User: The target's only tryptophan sits in a helix at the binding site. The target is an ArnR1-like winged helix-turn-helix domain-containing protein from Archaeoglobi, possibly just one domain of it.

Target sequence: MRRTAKKCEGKKINNAFEFLIMKEGWLASNPNKVRLLELILKGAIEREEIAKKVRLPRPTIDSLMNELISDGFVKLNGNVYEITEEGEKALKSLKEDVGGKRK

Starting minibinder, 81 residues: SDEEEEFLRRLLYFGEYLLRKERRLINEMRKSGLSEEIIEQFLDIVEYYEKVRRMSPEEQAEALREFRRMMKDLMRAARAQ

The predicted pose of the binder on its target:
């Protein structure tokens, strides 16, 4: 007895609980995603320039960026990555809890 | 393996996130109209993680895989409601 996800997709609910669990929580668990998102927060950046600023394999960068776009934290405008409003909110929330202690 | 250990470490980070945000998550679940049964399921998962975080590293690997399954089941149940 299988149901298609299309019926649920017609009501794409921006549920705060689902956001906190599926988006912010998994972002918090992946330091490389956080680092990439922080880089883009500093300013929109071209796809090719990301590889020059982080020490990650190119396939890893591509995979993480696709996930960030799918999660709604980043958008691709032409060849330039830009942080979304949701991406900014997620980083702010994480920094209040995790990034507050620097030694 | 190194990849498996890294994944398990991410599950620990995720568990700690749940503990830190527990009260906010419960509040958002009630606002979203999720049933008390679903909320109780979430609380059971948090209680389980509290035990997992005190386990030895050897015991944690299997327990963290169970924690992951419990979270997947919770999200399925929440979406089906």
């Amino acid at each position: 007895m299988r149901r298609t996800a299309k019926k649920c997709e017609g009501k794409k609910i921006n549920n705060a609980f689902e956001f906190l669990i599926m988006k912010e929580g998994w972002l918090a668990s992946n330091p490389n995603k956080v680092r990439l998102l922080e880089l883009i927060l500093k300013g929109a950046i071209e796809r090719e320039e990301i590889a020059k600023k982080v020490r990650l394999p190119r396939p890893t960068i591509d995979s993480l960026m696709n996930e960030l776009i799918s999660d709604g934290f980043v958008k691709l405008n032409g060849n330039v990555y830009e942080i979304t409003e949701e991406g900014e909110k997620a980083l702010k929330s994480l920094k209040e809890d995790v990034g507050g202690k620097r030694k | 393996s190194d990849e498996e250990e890294e994944f398990l470490r991410r599950l620990l980070y995720f568990g700690e996130y749940l503990l830190r945000k527990e009260r906010r998550l419960i509040n958002e679940m009630r606002k979203s109209g999720l049933s008390e049964e679903i909320i109780e399921q979430f609380l059971d998962i948090v209680e389980y993680y509290e035990k997992v975080r005190r386990m030895s590293p050897e015991e944690q690997a299997e327990a963290l895989r169970e924690f992951r399954r419990m979270m997947k089941d919770l999200m399925r149940a929440a979406r089906a409601q």

How do they fit together?

Advisor: Every structure and outcome here is a computed prediction, with no binding measurements behind it. The binder's first helix runs along the target from Phe17 past Trp26 to Asn30, while its third helix covers the target's Phe17, Glu18, Ile21 and Met22. Each round tests one binder mutation against the current lead, initially this design.

User: Leu18, in the binder's first helix, only grazes the target's Ile21. Sort L18G into stronger binder, weaker binder or no change.

Advisor: Weaker binder, by prediction, with no reliable placement on the target. Glycine probably destabilizes the helix that supplies most of the contacts.

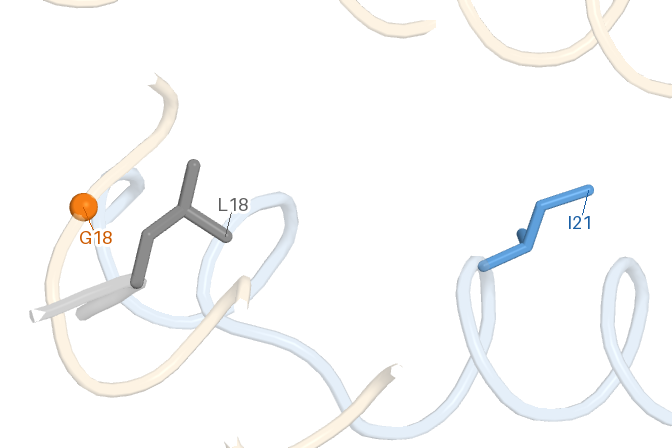
L18G near the target's Ile21, with the old side chain gray, the new one orange and target residues blue. Each close-up shows one of several predicted models, with close polar atoms joined by dashes; the description keeps to bonds found in a majority of the models.

User: In the third helix, the binder's Leu74 brushes the target's Phe17. Does L74E leave binding unchanged?

Advisor: No, predicted binding goes down, and the docking becomes uncertain. A charge may be costly at this greasy edge of the interface.

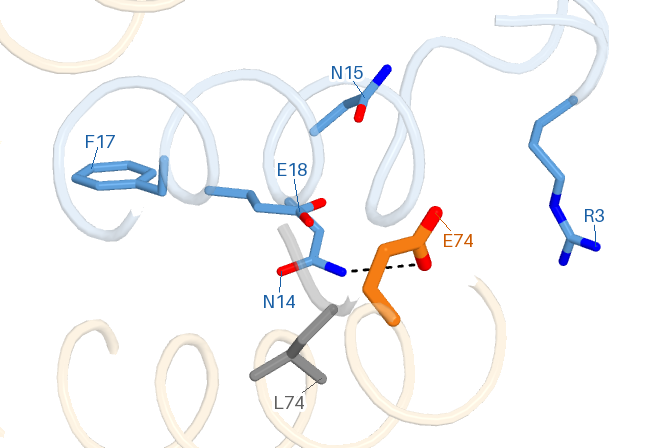
L74E near the target's Asn14, Phe17 and Glu18.

User: The binder's Arg10, in the first helix, rests on the target's Ser29 and Asn30. What happens to binding with R10Q?

Advisor: It likely goes up, so R10Q joins the current lead. Gln10 touches only Ser29, but the binder's Tyr13 now reaches the target's Pro31, and its Tyr17 reaches the target's Ala28 and Leu94. A smaller, neutral residue may let the helix settle closer.

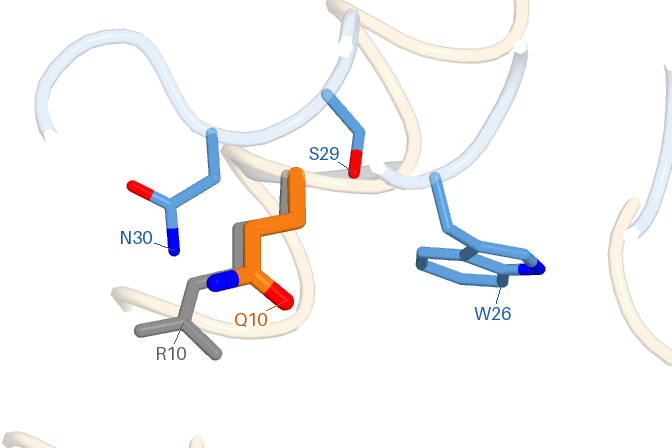
R10Q with the target's Trp26, Ser29 and Asn30.

User: The binder's Lys72, in the third helix, has no lasting target contact. Does K72P push affinity up or down?

Advisor: Sharply down in the prediction, with no dependable binding arrangement. Proline lacks the backbone hydrogen a helix needs, so it probably distorts the segment carrying the binder's Met75.

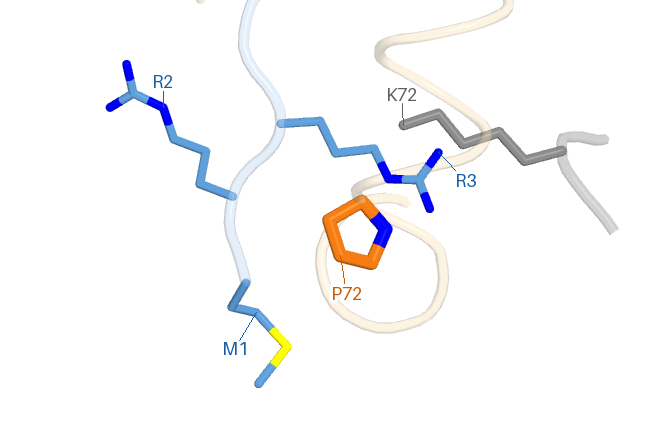
K72P overlaid near the target's Met1, Arg2 and Arg3.

User: The binder's Phe14, in the first helix, lies against the target's Ile21, Gly25 and Trp26. Does F14N help or hurt?

Advisor: It is predicted to hurt badly, leaving no trustworthy complex. Glycine has no side chain, so Gly25 offers a flat patch that a ring can cover and a small polar amide presumably cannot.

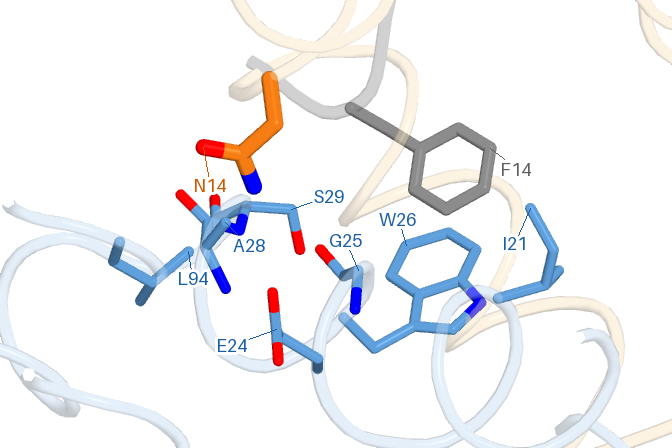
F14N overlaid with the target's Ile21, Gly25 and Trp26.

User: One turn along, the binder's Tyr17 hydrogen-bonds to the target's Glu24 and Leu20 backbone, and contacts Leu20, Glu24, Gly25, Ala28 and Leu94. Is the Y17H variant a stronger binder than the current lead, or a weaker one?

Advisor: A much weaker one, as modelled, with its position unresolved. Histidine is probably too short to fill this space and reach the same partners.

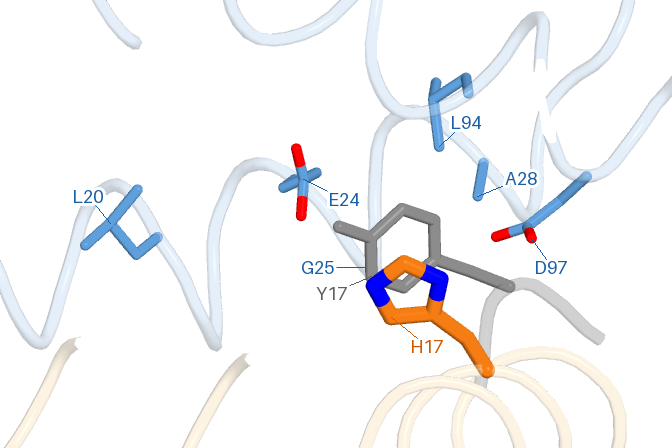
Y17H among the target's Leu20, Glu24, Gly25 and Leu94.

User: Late in the first helix, the binder's Glu28 lies on the target's Ala16, Phe17 and Leu20. Is E28D stronger, weaker or no different?

Advisor: Far weaker, the prediction says, and it finds no convincing fit. Aspartate keeps the charge, but may bring it too near those nonpolar residues, and it suits helices less well.

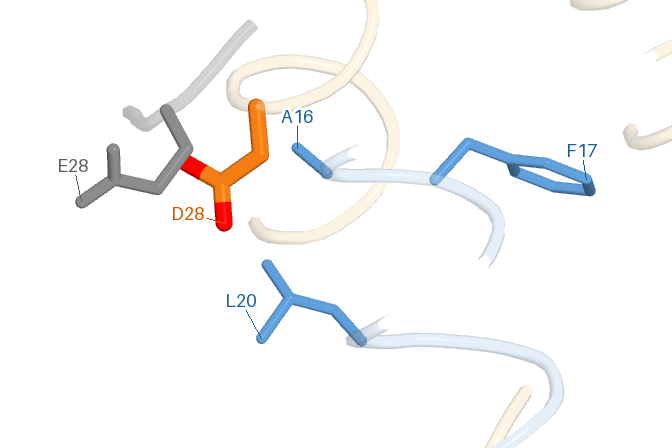
E28D beside the target's Ala16, Phe17 and Leu20.

User: Next door, the binder's Met29 contacts the target's Phe17. Does binding stay the same with M29E?

Advisor: No, computed binding falls steeply, and no clear docking emerges. As with L74E, a carboxylate seems a poor replacement for nonpolar cover near Phe17.

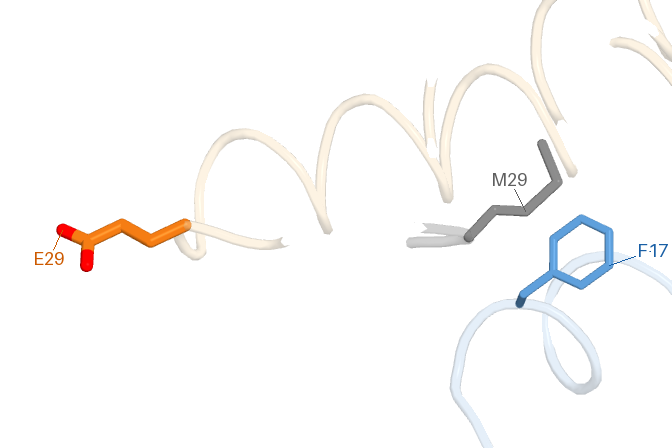
M29E overlaid beside the target's Phe17.

User: The binder's Tyr13, in the first helix, leans on the target's Ser29 and Pro31. What becomes of binding with Y13N?

Advisor: It likely rises a great deal, and the current lead takes on Y13N alongside R10Q. Asn13 gives up Pro31, stays against Ser29 and hydrogen-bonds to its backbone. Where a target helix ends, backbone groups are often free, and a short amide seems well placed to meet one.

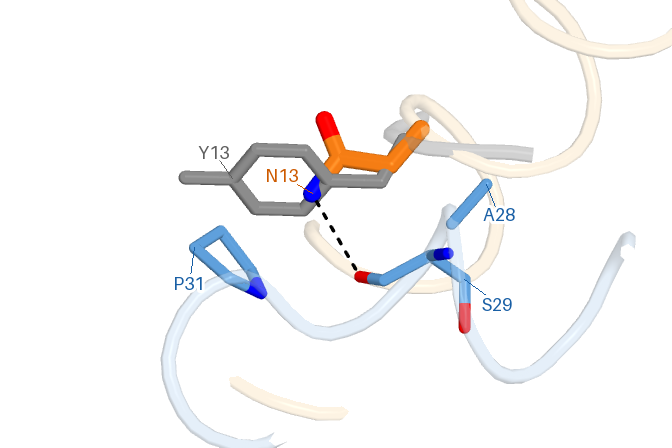
Y13N with the target's Ala28, Ser29 and Pro31.

User: In the current lead, the binder's Glu28 touches just the target's Leu20. Which way does E28K move affinity?

Advisor: Down, by a wide predicted margin. Lys28 still touches Leu20, but the binder's Lys21 and Arg24 lose hydrogen bonds to the target's Ser93, and its Leu25 leaves the target's Phe17. Reversing the charge may unsettle those nearby positive side chains.

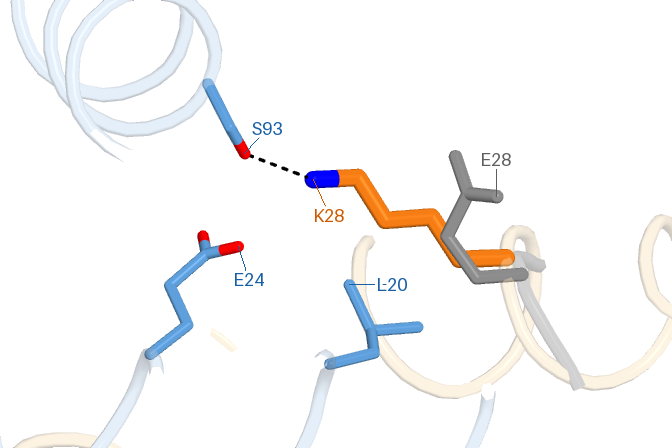
E28K with the target's Leu20, Glu24 and Ser93.

User: The binder's Lys21, midway along the first helix, forms salt bridges with the target's Glu24 and Asp97, rests on Asp97 and hydrogen-bonds to Ser93. Is K21R a help or a hindrance?

Advisor: A serious hindrance to predicted binding. Arginine keeps all the same partners, so the contacts don't explain the drop.

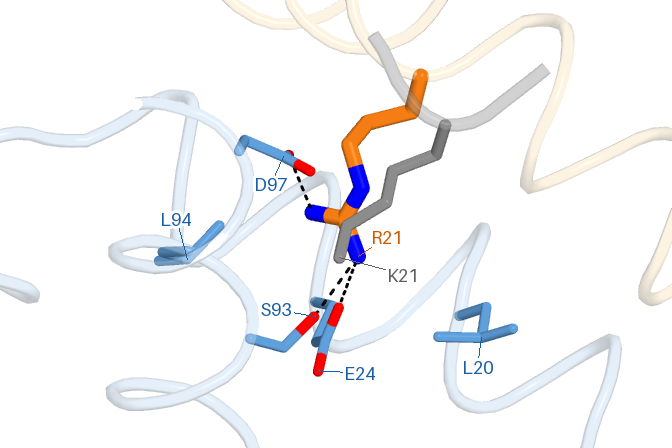
K21R among the target's Glu24, Ser93 and Asp97.

User: Near the end of the third helix, the binder's Arg79 forms a salt bridge with the target's Glu18. Which better describes the R79L variant, stronger or weaker?

Advisor: Much weaker, computationally. Leu79 touches the target's Asn14 instead. The binder's Phe42 and Leu74 pick up the target's Ile21 and Phe17, respectively, while its Met71 and Met75 lose Ile21 and its Leu25 loses Phe17. The salt bridge may hold this helix in register.

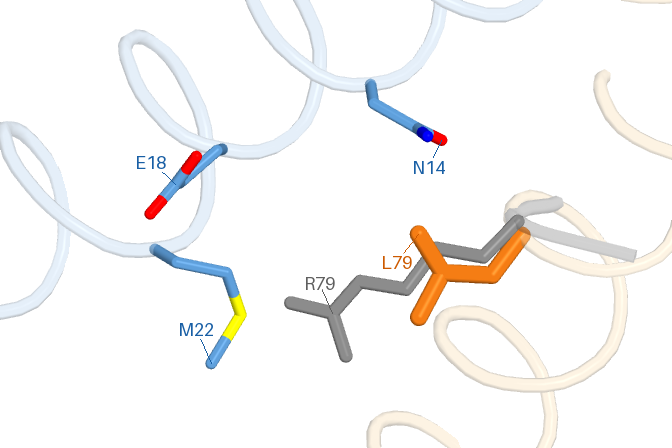
R79L with the target's Asn14, Glu18 and Met22.

User: The binder's Asn13 sits against the target's Ser29, bonded to its backbone. Where does N13Q belong: stronger, weaker or unchanged?

Advisor: Considerably weaker, as predicted. Gln13 touches Ser29 without the hydrogen bond, the binder shifts, and its Tyr17 loses the target's Ala28. The extra carbon probably puts the amide out of position.

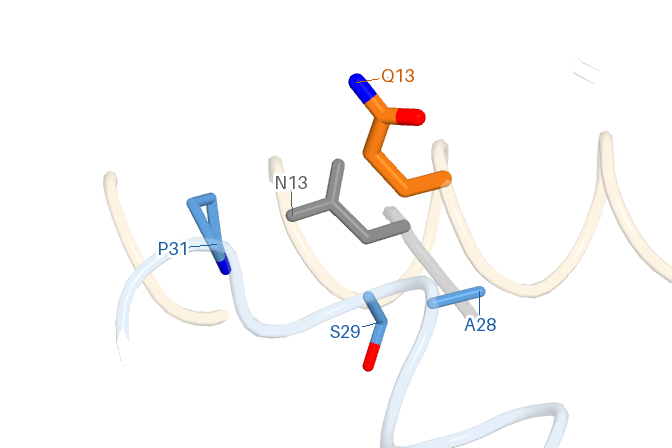
N13Q beside the target's Ala28, Ser29 and Pro31.

User: The binder's Gln10 contacts the target's Ser29. Does Q10R, restoring the original residue, leave binding as it is?

Advisor: No, modelled binding declines. Arg10 touches the target's Ser29 and Asn30 and forms a salt bridge with its Glu67, but also approaches its Lys33. Repulsion there may outweigh the gain. Glutamine is favored with either tyrosine or asparagine at binder position 13.

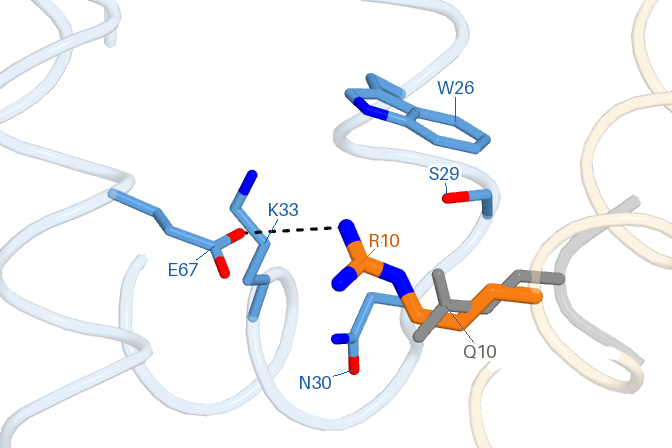
Q10R with the target's Ser29, Asn30, Lys33 and Glu67.

User: The binder's Phe14 still covers the target's Ile21, Gly25 and Trp26. What happens to binding in the F14L variant?

Advisor: It likely drops a long way. Leu14 keeps Gly25 and Trp26 but misses Ile21. Together with F14N, this suggests the site needs the reach and flat face of a ring, beyond mere greasiness.

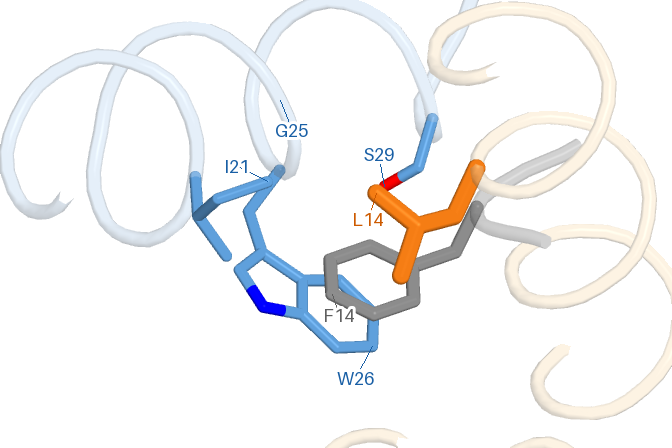
F14L against the target's Ile21, Gly25 and Trp26.

User: The binder's Tyr17 remains between the target's Gly25 and Leu94, hydrogen-bonded to Glu24 and the Leu20 backbone. Does Y17F raise or lower affinity?

Advisor: It greatly lowers predicted affinity. The ring still meets the target's Glu24, Gly25, Ala28 and Leu94, but the hydrogen bonds and the Leu20 contact vanish. Only the hydroxyl is removed, so it appears to be an important anchor.

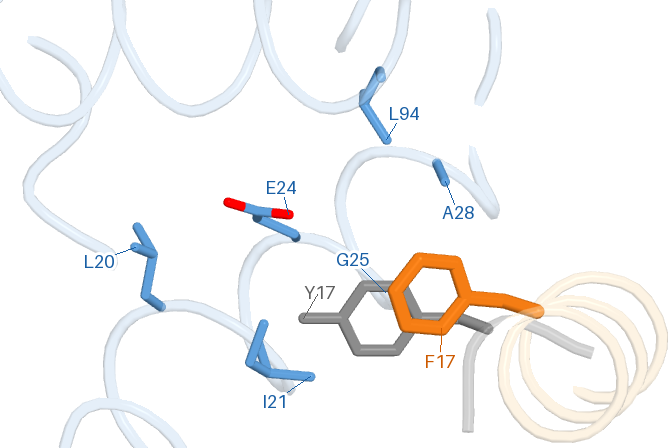
Y17F among the target's Leu20, Glu24, Ala28 and Leu94.

User: Back at the binder's Phe14, over the target's Ile21, Gly25 and Trp26, does F14Y help or hurt?

Advisor: It helps predicted binding, and the current lead now carries F14Y too. Tyr14 stays on Gly25 and Trp26 and trades packing against Ile21 for a hydrogen bond to its backbone. That bond seems worth more than the losses, which include the bond from the binder's Arg24 to the target's Ser93.

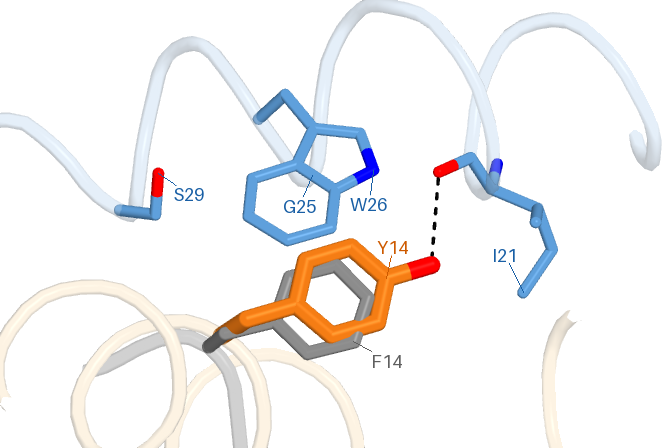
F14Y against the target's Ile21, Gly25 and Trp26.

User: The binder's Tyr17 retains its bonds to the target's Leu20 and Glu24, and its packing out to Ala28 and Leu94. Is Y17R stronger or weaker than the current lead?

Advisor: Far weaker by prediction, with no settled placement. Arginine could in principle pair with Glu24, but a flexible, charged chain probably cannot replace a rigid ring with a precisely placed hydroxyl.

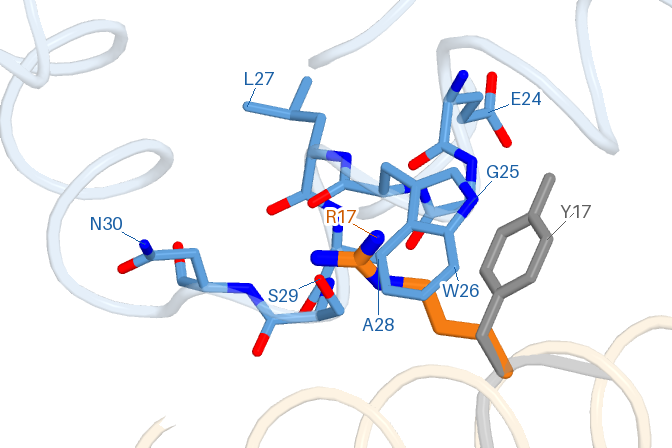
Y17R overlaid with the target's Glu24, Gly25 and Ala28.

User: The binder's Asn13 still touches the target's Ser29 and bonds to its backbone. How would you class N13W: stronger, weaker or the same?

Advisor: Much weaker, in the model. Trp13 lies on the target's Ser29 and Pro31, and the binder's Tyr14 gains packing on the target's Ile21, but the Ser29 hydrogen bond is gone. Tyrosine, glutamine and tryptophan all lack it here and all trail asparagine, suggesting it matters more than bulk.

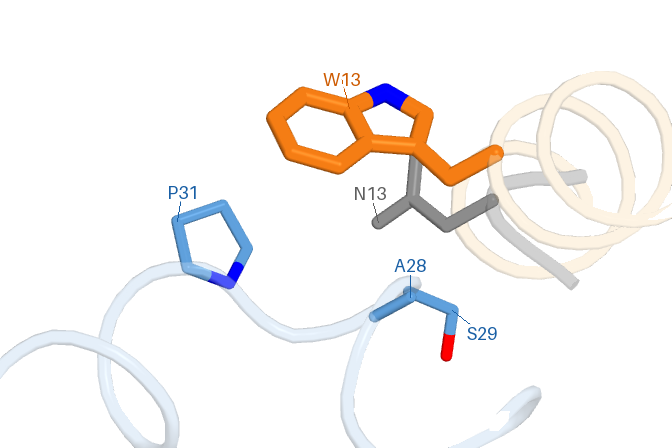
N13W beside the target's Ala28, Ser29 and Pro31.

User: Which design comes out best overall?

Advisor: The one carrying R10Q, Y13N and F14Y. It is predicted to bind far better than the start, with a confidently modelled interface.

Final sequence: SDEEEEFLRQLLNYGEYLLRKERRLINEMRKSGLSEEIIEQFLDIVEYYEKVRRMSPEEQAEALREFRRMMKDLMRAARAQ

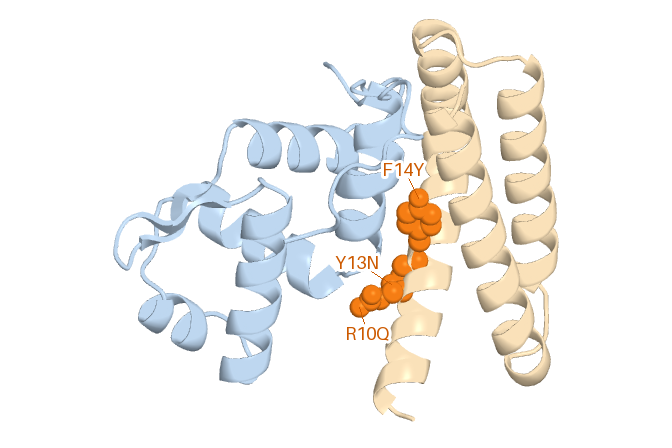
The final complex, with the target pale blue, the binder pale orange and the side chains that differ from the start as orange spheres.

User: What does this target want from a binder?

Advisor: The predictions favor a first helix that hydrogen-bonds to the target's backbone: the binder's Asn13 to Ser29, Tyr14 to Ile21 and Tyr17 to Leu20. Position 13 suits a short amide, while 14 and 17 suit rings bearing hydroxyls. Neutral glutamine is preferred to arginine at 10.

They also favor nonpolar cover for the target's Phe17 and Ile21, supplied by the binder's Leu25, Met29, Leu34, Met71 and Met75. Around that patch, keep the binder's Glu28, its Lys21 facing the target's Glu24 and Ser93, and its Arg79 paired with the target's Glu18.

They disfavor acidic replacements at binder positions 29 and 74, and helix breakers such as glycine at 18 or proline at 72, even where target contact is minimal. Avoid assuming that similar side chains are interchangeable: E28D, K21R, N13Q and Y17F all carry large predicted costs.